# Designing a nanobody against a nuclear transport factor 2 family protein

The target, a nuclear transport factor 2 family protein from Myxococcota: MTAKLPPLLADYFAATNAHDVAAMSAAFSEGATVHDEGRDHHGLTAIRTWMKETIEKYDYQVDPLESSRTGKKAVVLVSLRGTFPGSPITLQYAFTLEGQKISRLEIG

The starting nanobody, numbered sequentially rather than by an antibody scheme: QVQLVESGGGLVQAGGSLRLSCAASGFTDSIFIMAWYRQAPGKEREWVAAIIPGYDLTKYADSVKGRFTISRDNAKNTVYLQMNSLKPEDTAVYYCYVRSKGKYWGQGTQVTVSA

This is the structural model for those sequences.
Amino acid sequence: MTAKLPPLLADYFAATNAHDVAAMSAAFSEGATVHDEGRDHHGLTAIRTWMKETIEKYDYQVDPLESSRTGKKAVVLVSLRGTFPGSPITLQYAFTLEGQKISRLEIG
Amino acid sequence: QVQLVESGGGLVQAGGSLRLSCAASGFTDSIFIMAWYRQAPGKEREWVAAIIPGYDLTKYADSVKGRFTISRDNAKNTVYLQMNSLKPEDTAVYYCYVRSKGKYWGQGTQVTVSA
């Protein structure tokens, strides 16, 4: 991984590209939240469902283009490529990190 | 009973404008992609424009950027394609595409741009 991503996030993006929901969810804390597509997902069960659904919908791969970190927050600019018309698209992944886990992810 | 009903095609002179509409009905699952494609005689169907509602994004093929605008009416599940500065090479059958759980195509509407 690049020197721009902490290992936690590098592992999360690698797991995402493997479409490995177990490995993806391992990066999140038990009470974590995800905001994506205008909806909130709270807790690991809802987050795993969100992961499975978005993989099915978009069949995507992620490429972190740029990142910045301020305290416990990390913002990553991500190119998201899939089989959908208009691919690729660029989205912002805003992470809140607590200890060695993601406590919140906002995609938009 | 999913239906996609296209309208707004026709004959127009080069430099003119047309507005295509696609009314989507009968969907029981969320629509997460709406798009327009076109196919000229003897050519492969090509993508023109897309909306990805979950991210409020619009995307365009290079050949139409700056001339075409895709939009939607959230209340009616209707997608539009405003086509300005039309050229003879835009002549094609235009197809509405909707992605939910399944992939759905309209029957197409003819756009003919005369010199």
């Amino acid at each position: 991984m690049t020197a721009k991503l902490p290992p936690l996030l590098a592992d999360y993006f690698a797991a995402t590209n493997a479409h490995d929901v177990a490995a993806m969810s391992a990066a999140f804390s038990e009470g974590a939240t995800v905001h994506d597509e205008g909806r909130d997902h709270h807790g690991l069960t809802a987050i795993r469902t969100w992961m499975k659904e978005t993989i099915e919908k978009y069949d995507y791969q992620v490429d972190p283009l740029e990142s910045s970190r301020t305290g416990k927050k990390a913002v990553v600019l991500v190119s998201l490529r899939g089989t959908f018309p208009g691919s690729p698209i660029t989205l912002q992944y805003a992470f809140t990190l607590e200890g060695q886990k993601i406590s919140r992810l906002e995609i938009g | 009973q999913v239906q996609l009903v296209e309208s707004g095609g026709g004959l127009v002179q080069a430099g003119g404008s047309l507005r295509l509409s696609c009314a989507a009905s009968g969907f029981t699952d969320s629509i997460f992609i709406m798009a327009w494609y076109r196919q000229a005689p003897g050519k492969e169907r090509e993508w023109v424009a897309a909306i990805i509602p979950g991210y409020d994004l619009t995307k365009y093929a290079d050949s139409v950027k700056g001339r075409f605008t895709i939009s939607r009416d959230n209340a009616k599940n209707t997608v539009y394609l405003q086509m300005n500065s039309l050229k003879p090479e835009d002549t094609a059958v235009y197809y509405c595409y909707v992605r939910s759980k399944g992939k759905y195509w309209g029957q197409g509407t003819q756009v003919t741009v005369s010199a």

All structures and binding effects here are computer predictions, not measurements.

## The CDR2 and CDR3 surfaces

Problem: In round 1, what do the CDR3 replacements Y97S and K101Q do to the starting design, our first baseline?

Solution: They are predicted to weaken binding greatly, and no reliable pose emerges. The binder's Tyr97 rests against target Pro85, while Lys101 has no steady partner. Losing the ring is the likelier cause, though the pair is not separated.

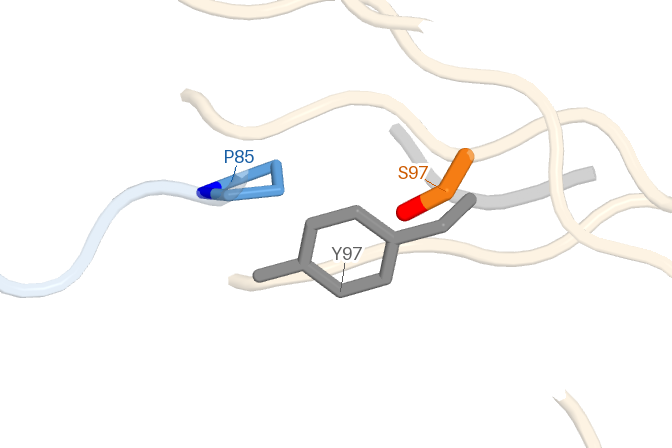
Y97S beside target Pro85, with the old side chain gray, the new one orange and target residues blue. In every panel, a dashed line is a polar contact in that particular model; the text follows the consensus of the predictions, so the two can differ.

Problem: How do G54Y, Y55F and L57Y in CDR2 fare in round 2?

Solution: Affinity is expected to fall sharply, with the binder's placement left uncertain. In the baseline, Tyr55 hydrogen-bonds to target Asp36 and lies against Glu37, Tyr58, Ile89 and Leu91. Phenylalanine lacks the hydroxyl for that bond, and two added rings may crowd the loop.

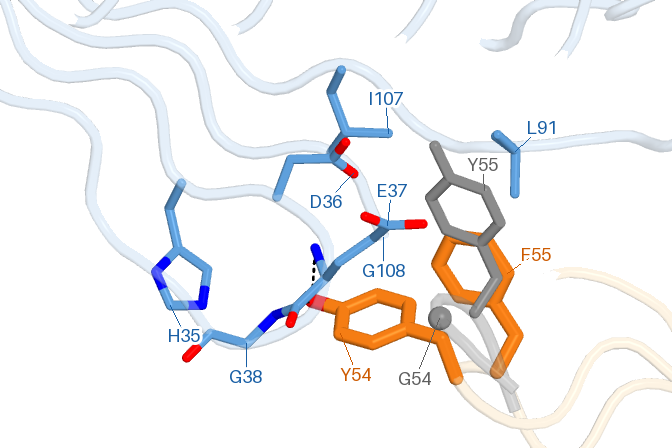
Y55F and G54Y near target Asp36, Glu37, Gly38 and Leu91.

Problem: Round 3 combines I52V, L57R and Y97R. What follows?

Solution: The set is predicted to be very harmful and yields no dependable complex. The original binder residues cover target Phe84, Pro85 and Ile89, a nonpolar patch that probably suits neither two charged arginines nor a shorter side chain at 52.

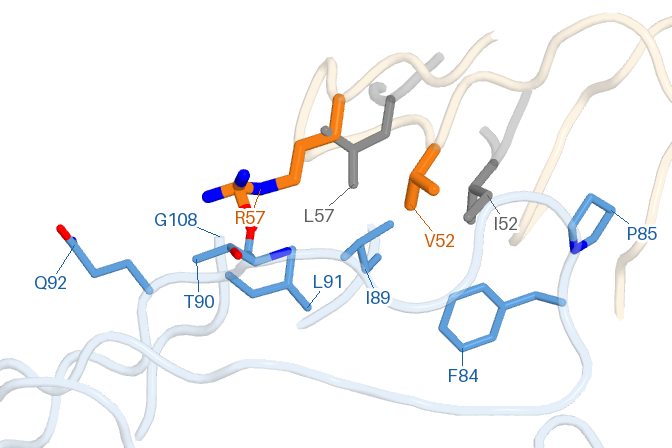
I52V and L57R near target Phe84, Pro85 and Ile89.

Problem: What does S100A in CDR3 do in round 4?

Solution: It is predicted to be harmless but no help, so the baseline stays. Neither serine nor alanine makes steady contact with the target.

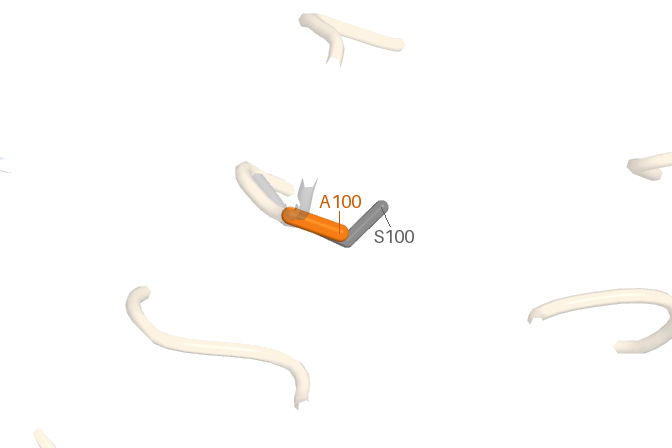
S100A, with no target residue near enough to be drawn.

Problem: What happens in round 5 with F32W, Y55H and Y97N?

Solution: A large loss of affinity is expected, and the model finds no convincing pose. Three aromatic contacts change together: binder Phe32 on target Lys57 and Tyr58, Tyr55 at Asp36, and Tyr97 on Pro85. The smaller, more polar residues at 55 and 97 may cover their sites poorly.

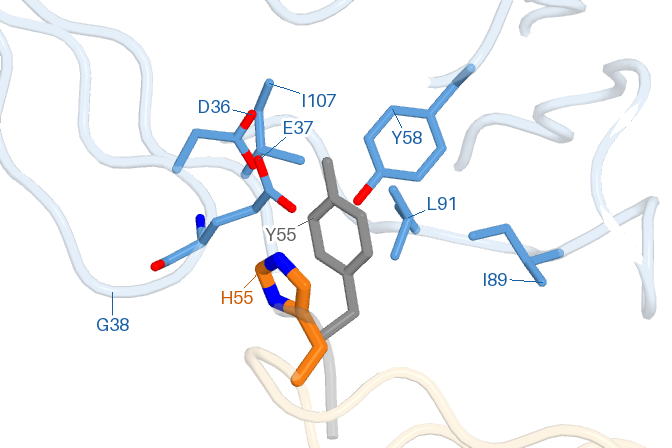
Y55H laid onto the earlier design's pose, near target Asp36, Glu37, Ile89 and Leu91.

Problem: Round 6 brings I52F, L57I and R99L. How does binding respond?

Solution: These replacements are predicted to strengthen binding and become the baseline. Binder Phe52 keeps the contacts with target Phe84 and Ile89, and Ile57 stays on Ile89. In CDR3, Leu99 settles against target Tyr58, where arginine only grazed Glu56 and Lys57. Binder Ser30 also gains a hydrogen bond to target Arg39. Better nonpolar packing is plausible, but no single replacement can take the credit.

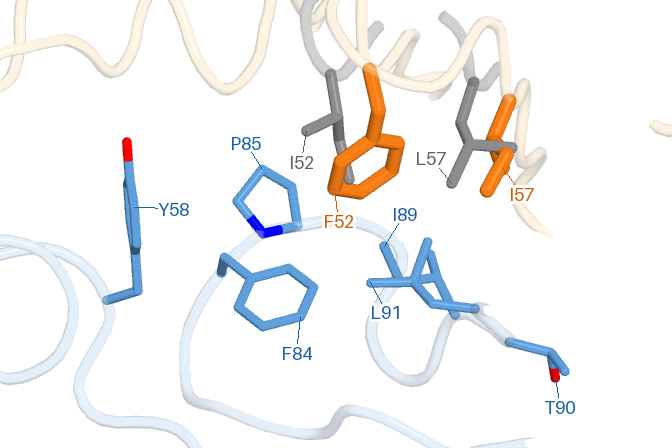
I52F and L57I near target Phe84, Pro85 and Ile89.

Problem: What is the effect of A50G and K101Q in round 7?

Solution: The pair is expected to reduce affinity and is dropped. Glycine removes the binder's methyl group from target Pro85, and Gln101 only brushes target Lys57, which Lys101 now lies against. A new salt bridge from binder Asp29 to that lysine apparently cannot compensate.

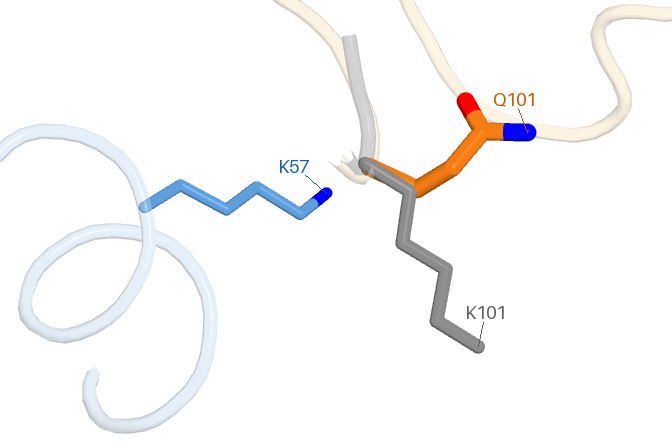
K101Q beside target Lys57.

## CDR1 and target Arg39

Problem: Round 8 makes one CDR1 replacement, S30D. What is the result?

Solution: S30D is expected to enhance affinity and joins the baseline. The hydrogen bond to target Arg39 becomes a salt bridge. Since the replacement comes alone, pairing opposite charges is the likely reason, even though binder Phe32 loses touch with target Tyr58.

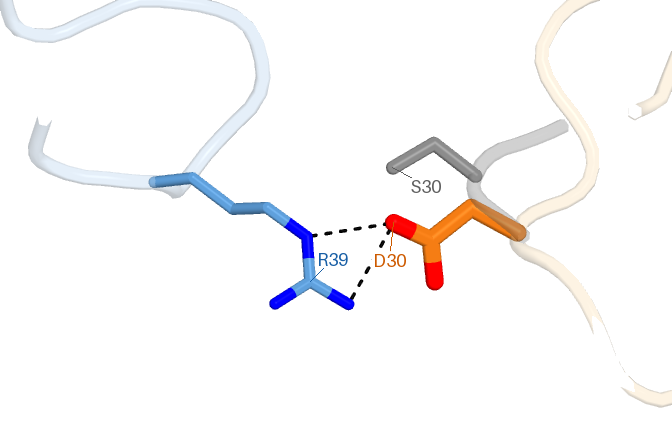
S30D beside target Arg39.

Problem: How do D30K and F52Y compare with that baseline in round 9?

Solution: They are predicted to weaken binding. Binder Lys30 hydrogen-bonds to the backbone of target Glu37, but replaces the salt bridge with a positive charge near Arg39. Binder Tyr52 adds a hydrogen bond to the target's Pro85 backbone, while Tyr55 and Ile57 lose target Ile89. Either replacement could be responsible.

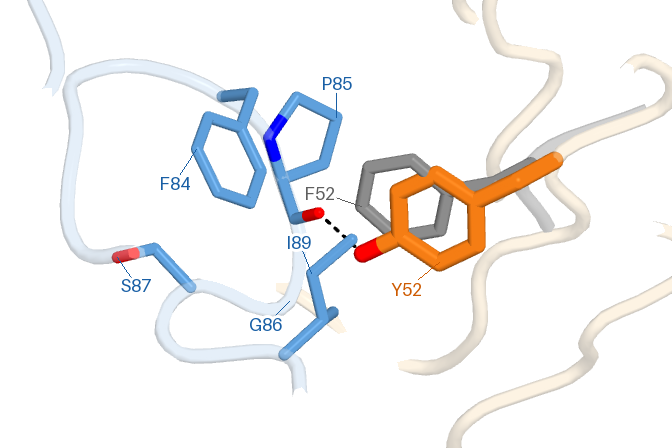
F52Y near target Phe84, Pro85 and Ile89.

Problem: And D30G, F52Y and Y97V in round 10?

Solution: This combination is predicted to be very harmful. Binder Gly30 hardly reaches target Arg39, and Val97 has no steady hold on Pro85. Tyr52 repeats its backbone hydrogen bond, which seems a poor trade for two lost contacts.

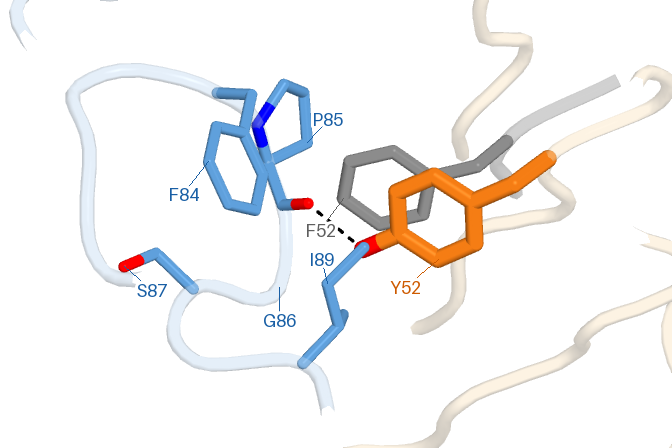
F52Y with target Phe84, Pro85, Gly86 and Ile89.

## Around target Pro85 and Asp36

Problem: What does A50F in CDR2 do alone in round 11?

Solution: It is expected to reduce affinity greatly. The new ring touches target Pro85 and Gly86, but binder Lys59 no longer lies against Gly86 or Ile89. The site probably has too little room for phenylalanine, so a wider contact need not mean a better fit.

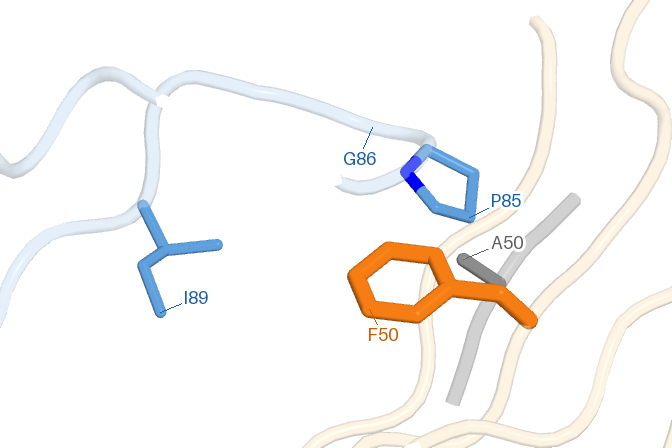
A50F near target Pro85, Gly86 and Ile89.

Problem: Round 12 pairs F32H in CDR1 with P53I in CDR2. What changes?

Solution: Predicted binding is essentially unchanged, and the baseline stands. Binder His32 stays against target Glu37 and Lys57 and adds hydrogen bonds to both, while position 53 has no steady partner either way. Lost contacts from binder Ile33 to target Tyr58 and from Lys59 to Gly86 may offset the new bonds.

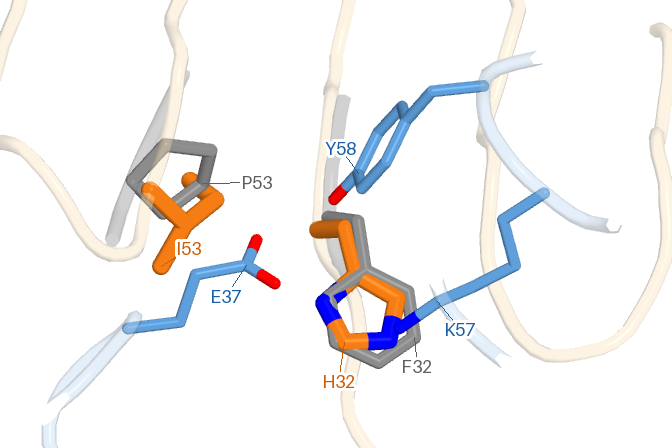
F32H and P53I near target Glu37, Lys57 and Tyr58.

Problem: Where do Y55Q and L99V lead in round 13?

Solution: Much weaker binding is predicted. Binder Gln55 touches target Leu91 and Gly108 but gives up Asp36, Glu37 and Ile89, and the salt bridge to Arg39 disappears too. Val99 keeps its contact with target Tyr58, which points to the missing tyrosine as the likelier cause.

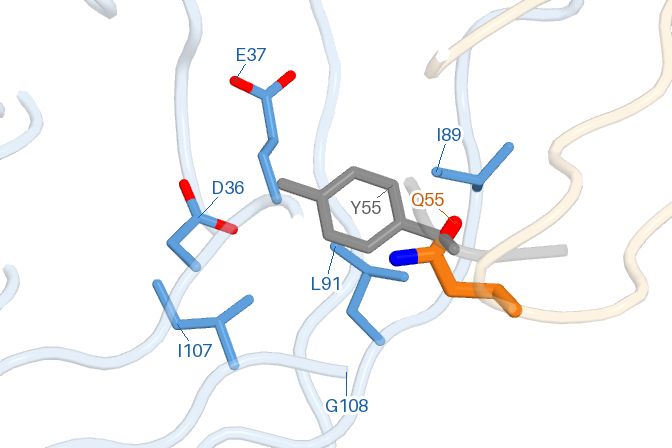
Y55Q near target Asp36, Glu37, Ile89 and Leu91.

Problem: What comes of F52W, Y55G and K59L, all in CDR2, in round 14?

Solution: They are predicted to be severely harmful, leaving no trustworthy pose. Glycine removes the whole Tyr55 side chain, tryptophan adds bulk by target Phe84, and leucine cannot reproduce the side-chain hydrogen bonding that Lys59 can offer the backbone of target Pro88. Their shares are unknown.

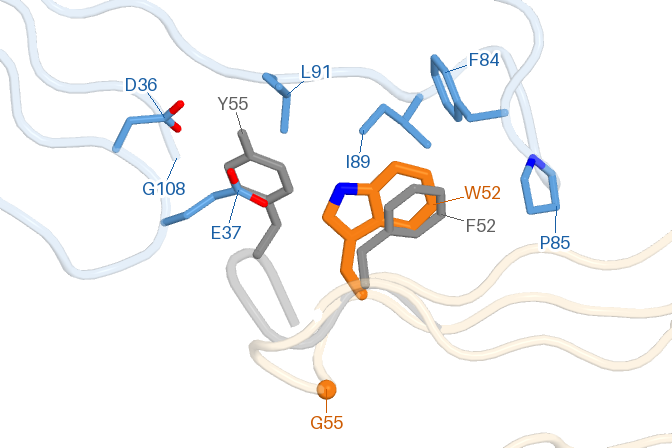
Y55G and F52W laid onto the earlier design's pose, near target Asp36, Phe84, Ile89 and Leu91.

Problem: How does round 15, with F52Y, Y55W and S100L, turn out?

Solution: Affinity is expected to drop. Binder Trp55 keeps a hydrogen bond to target Asp36 and much of the packing, perhaps why this loss is milder than in other rounds altering Tyr55. However, Tyr52 leaves target Phe84, and Lys59 loses its packing on Gly86 and Ile89. Leu100, like serine, only skims target Lys57.

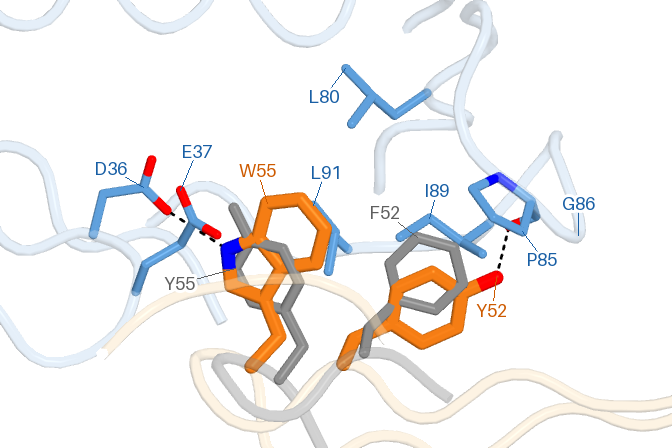
Y55W and F52Y near target Asp36, Glu37, Pro85 and Ile89.

Problem: What happens when D30F accompanies A50F in round 16?

Solution: The two are predicted to weaken binding greatly. Binder Phe30 lies against target Glu37 and Arg39 but cannot form a salt bridge. Phe50 touches target Pro85 while binder Ala35 loses it, again suggesting crowding. A50F alone already gives a large predicted loss, so the cost of D30F is unclear.

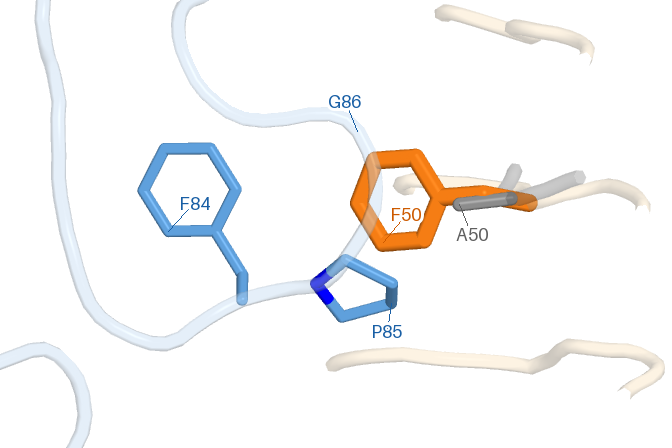
A50F near target Phe84, Pro85 and Gly86.

## Beside target Glu37 and Lys57

Problem: Round 17 introduces F32N and G54N. What is the effect?

Solution: The pair is predicted to be helpful and enters the baseline. Binder Asn32 hydrogen-bonds to target Glu37 and Lys57, as suits an amide that both donates and accepts. Asn54 rests against Glu37, which glycine scarcely reached, and the binder's Ser100 backbone bonds to Lys57. His32 bonds to the same partners in round 12 without a gain, so those bonds alone may not explain the result.

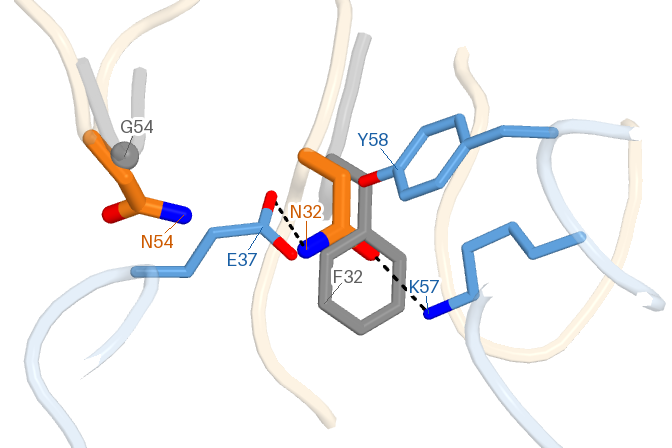
F32N and G54N near target Glu37, Lys57 and Tyr58.

Problem: What do N32Y, I33N and K59H do in round 18?

Solution: They are expected to reduce affinity sharply, so the baseline is kept. The pose shifts. Binder Tyr32 moves from target Glu37 and Lys57 to Gly108, Asn33 trades Phe84 and Pro85 for the Thr90 backbone, and His59 leaves the Gly86–Ile89 stretch for Leu77. The original contacts probably help hold the nanobody in position.

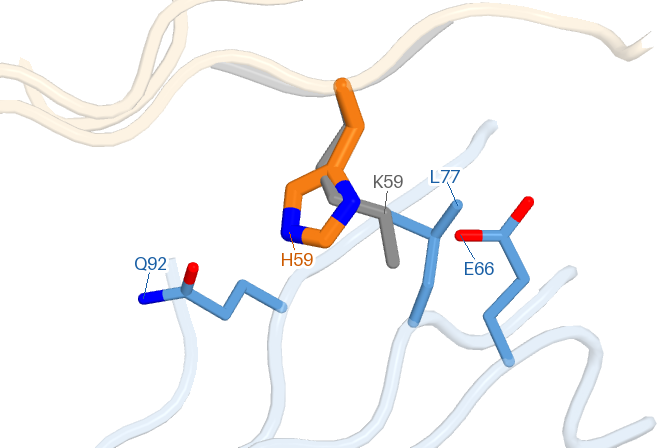
K59H with the old binder laid onto the new pose, near target Glu66, Leu77 and Gln92.

## What this target wants from a binder

The best design is the round 17 baseline, carrying S30D, F32N, I52F, G54N, L57I and R99L. It is predicted to bind far more strongly than the start, with a confidently modelled interface.

Its sequence: QVQLVESGGGLVQAGGSLRLSCAASGFTDDINIMAWYRQAPGKEREWVAAIFPNYDITKYADSVKGRFTISRDNAKNTVYLQMNSLKPEDTAVYYCYVLSKGKYWGQGTQVTVSA

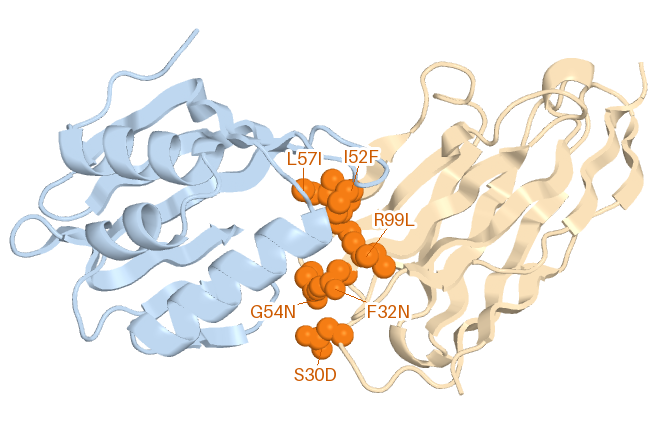
The final complex, with the target pale blue, the binder pale orange and side chains that differ from the start as orange spheres.

The predictions favor a snug, largely nonpolar cradle for target Pro85, built from binder Ile33, Ala35, Tyr37, Trp47, Ala50 and Tyr97. Position 50 appears to need a small side chain, and every round replacing Tyr97 fares far worse, though always alongside other replacements. Nearby, Phe52 covers target Phe84 and Ile89, Lys59 bonds to the Gly86 and Pro88 backbone, and Leu99 meets Lys57 and Tyr58. At 55, the favored residue is tyrosine, combining a hydrogen bond to target Asp36 with packing on Ile89 and Leu91.

At the charged edge, the predictions favor aspartate at binder position 30, facing target Arg39, and the asparagine pair at 32 and 54, beside Glu37 and Lys57. They argue against bulk at 50, a positive charge at 30, and trading established nonpolar contacts for an extra hydrogen bond.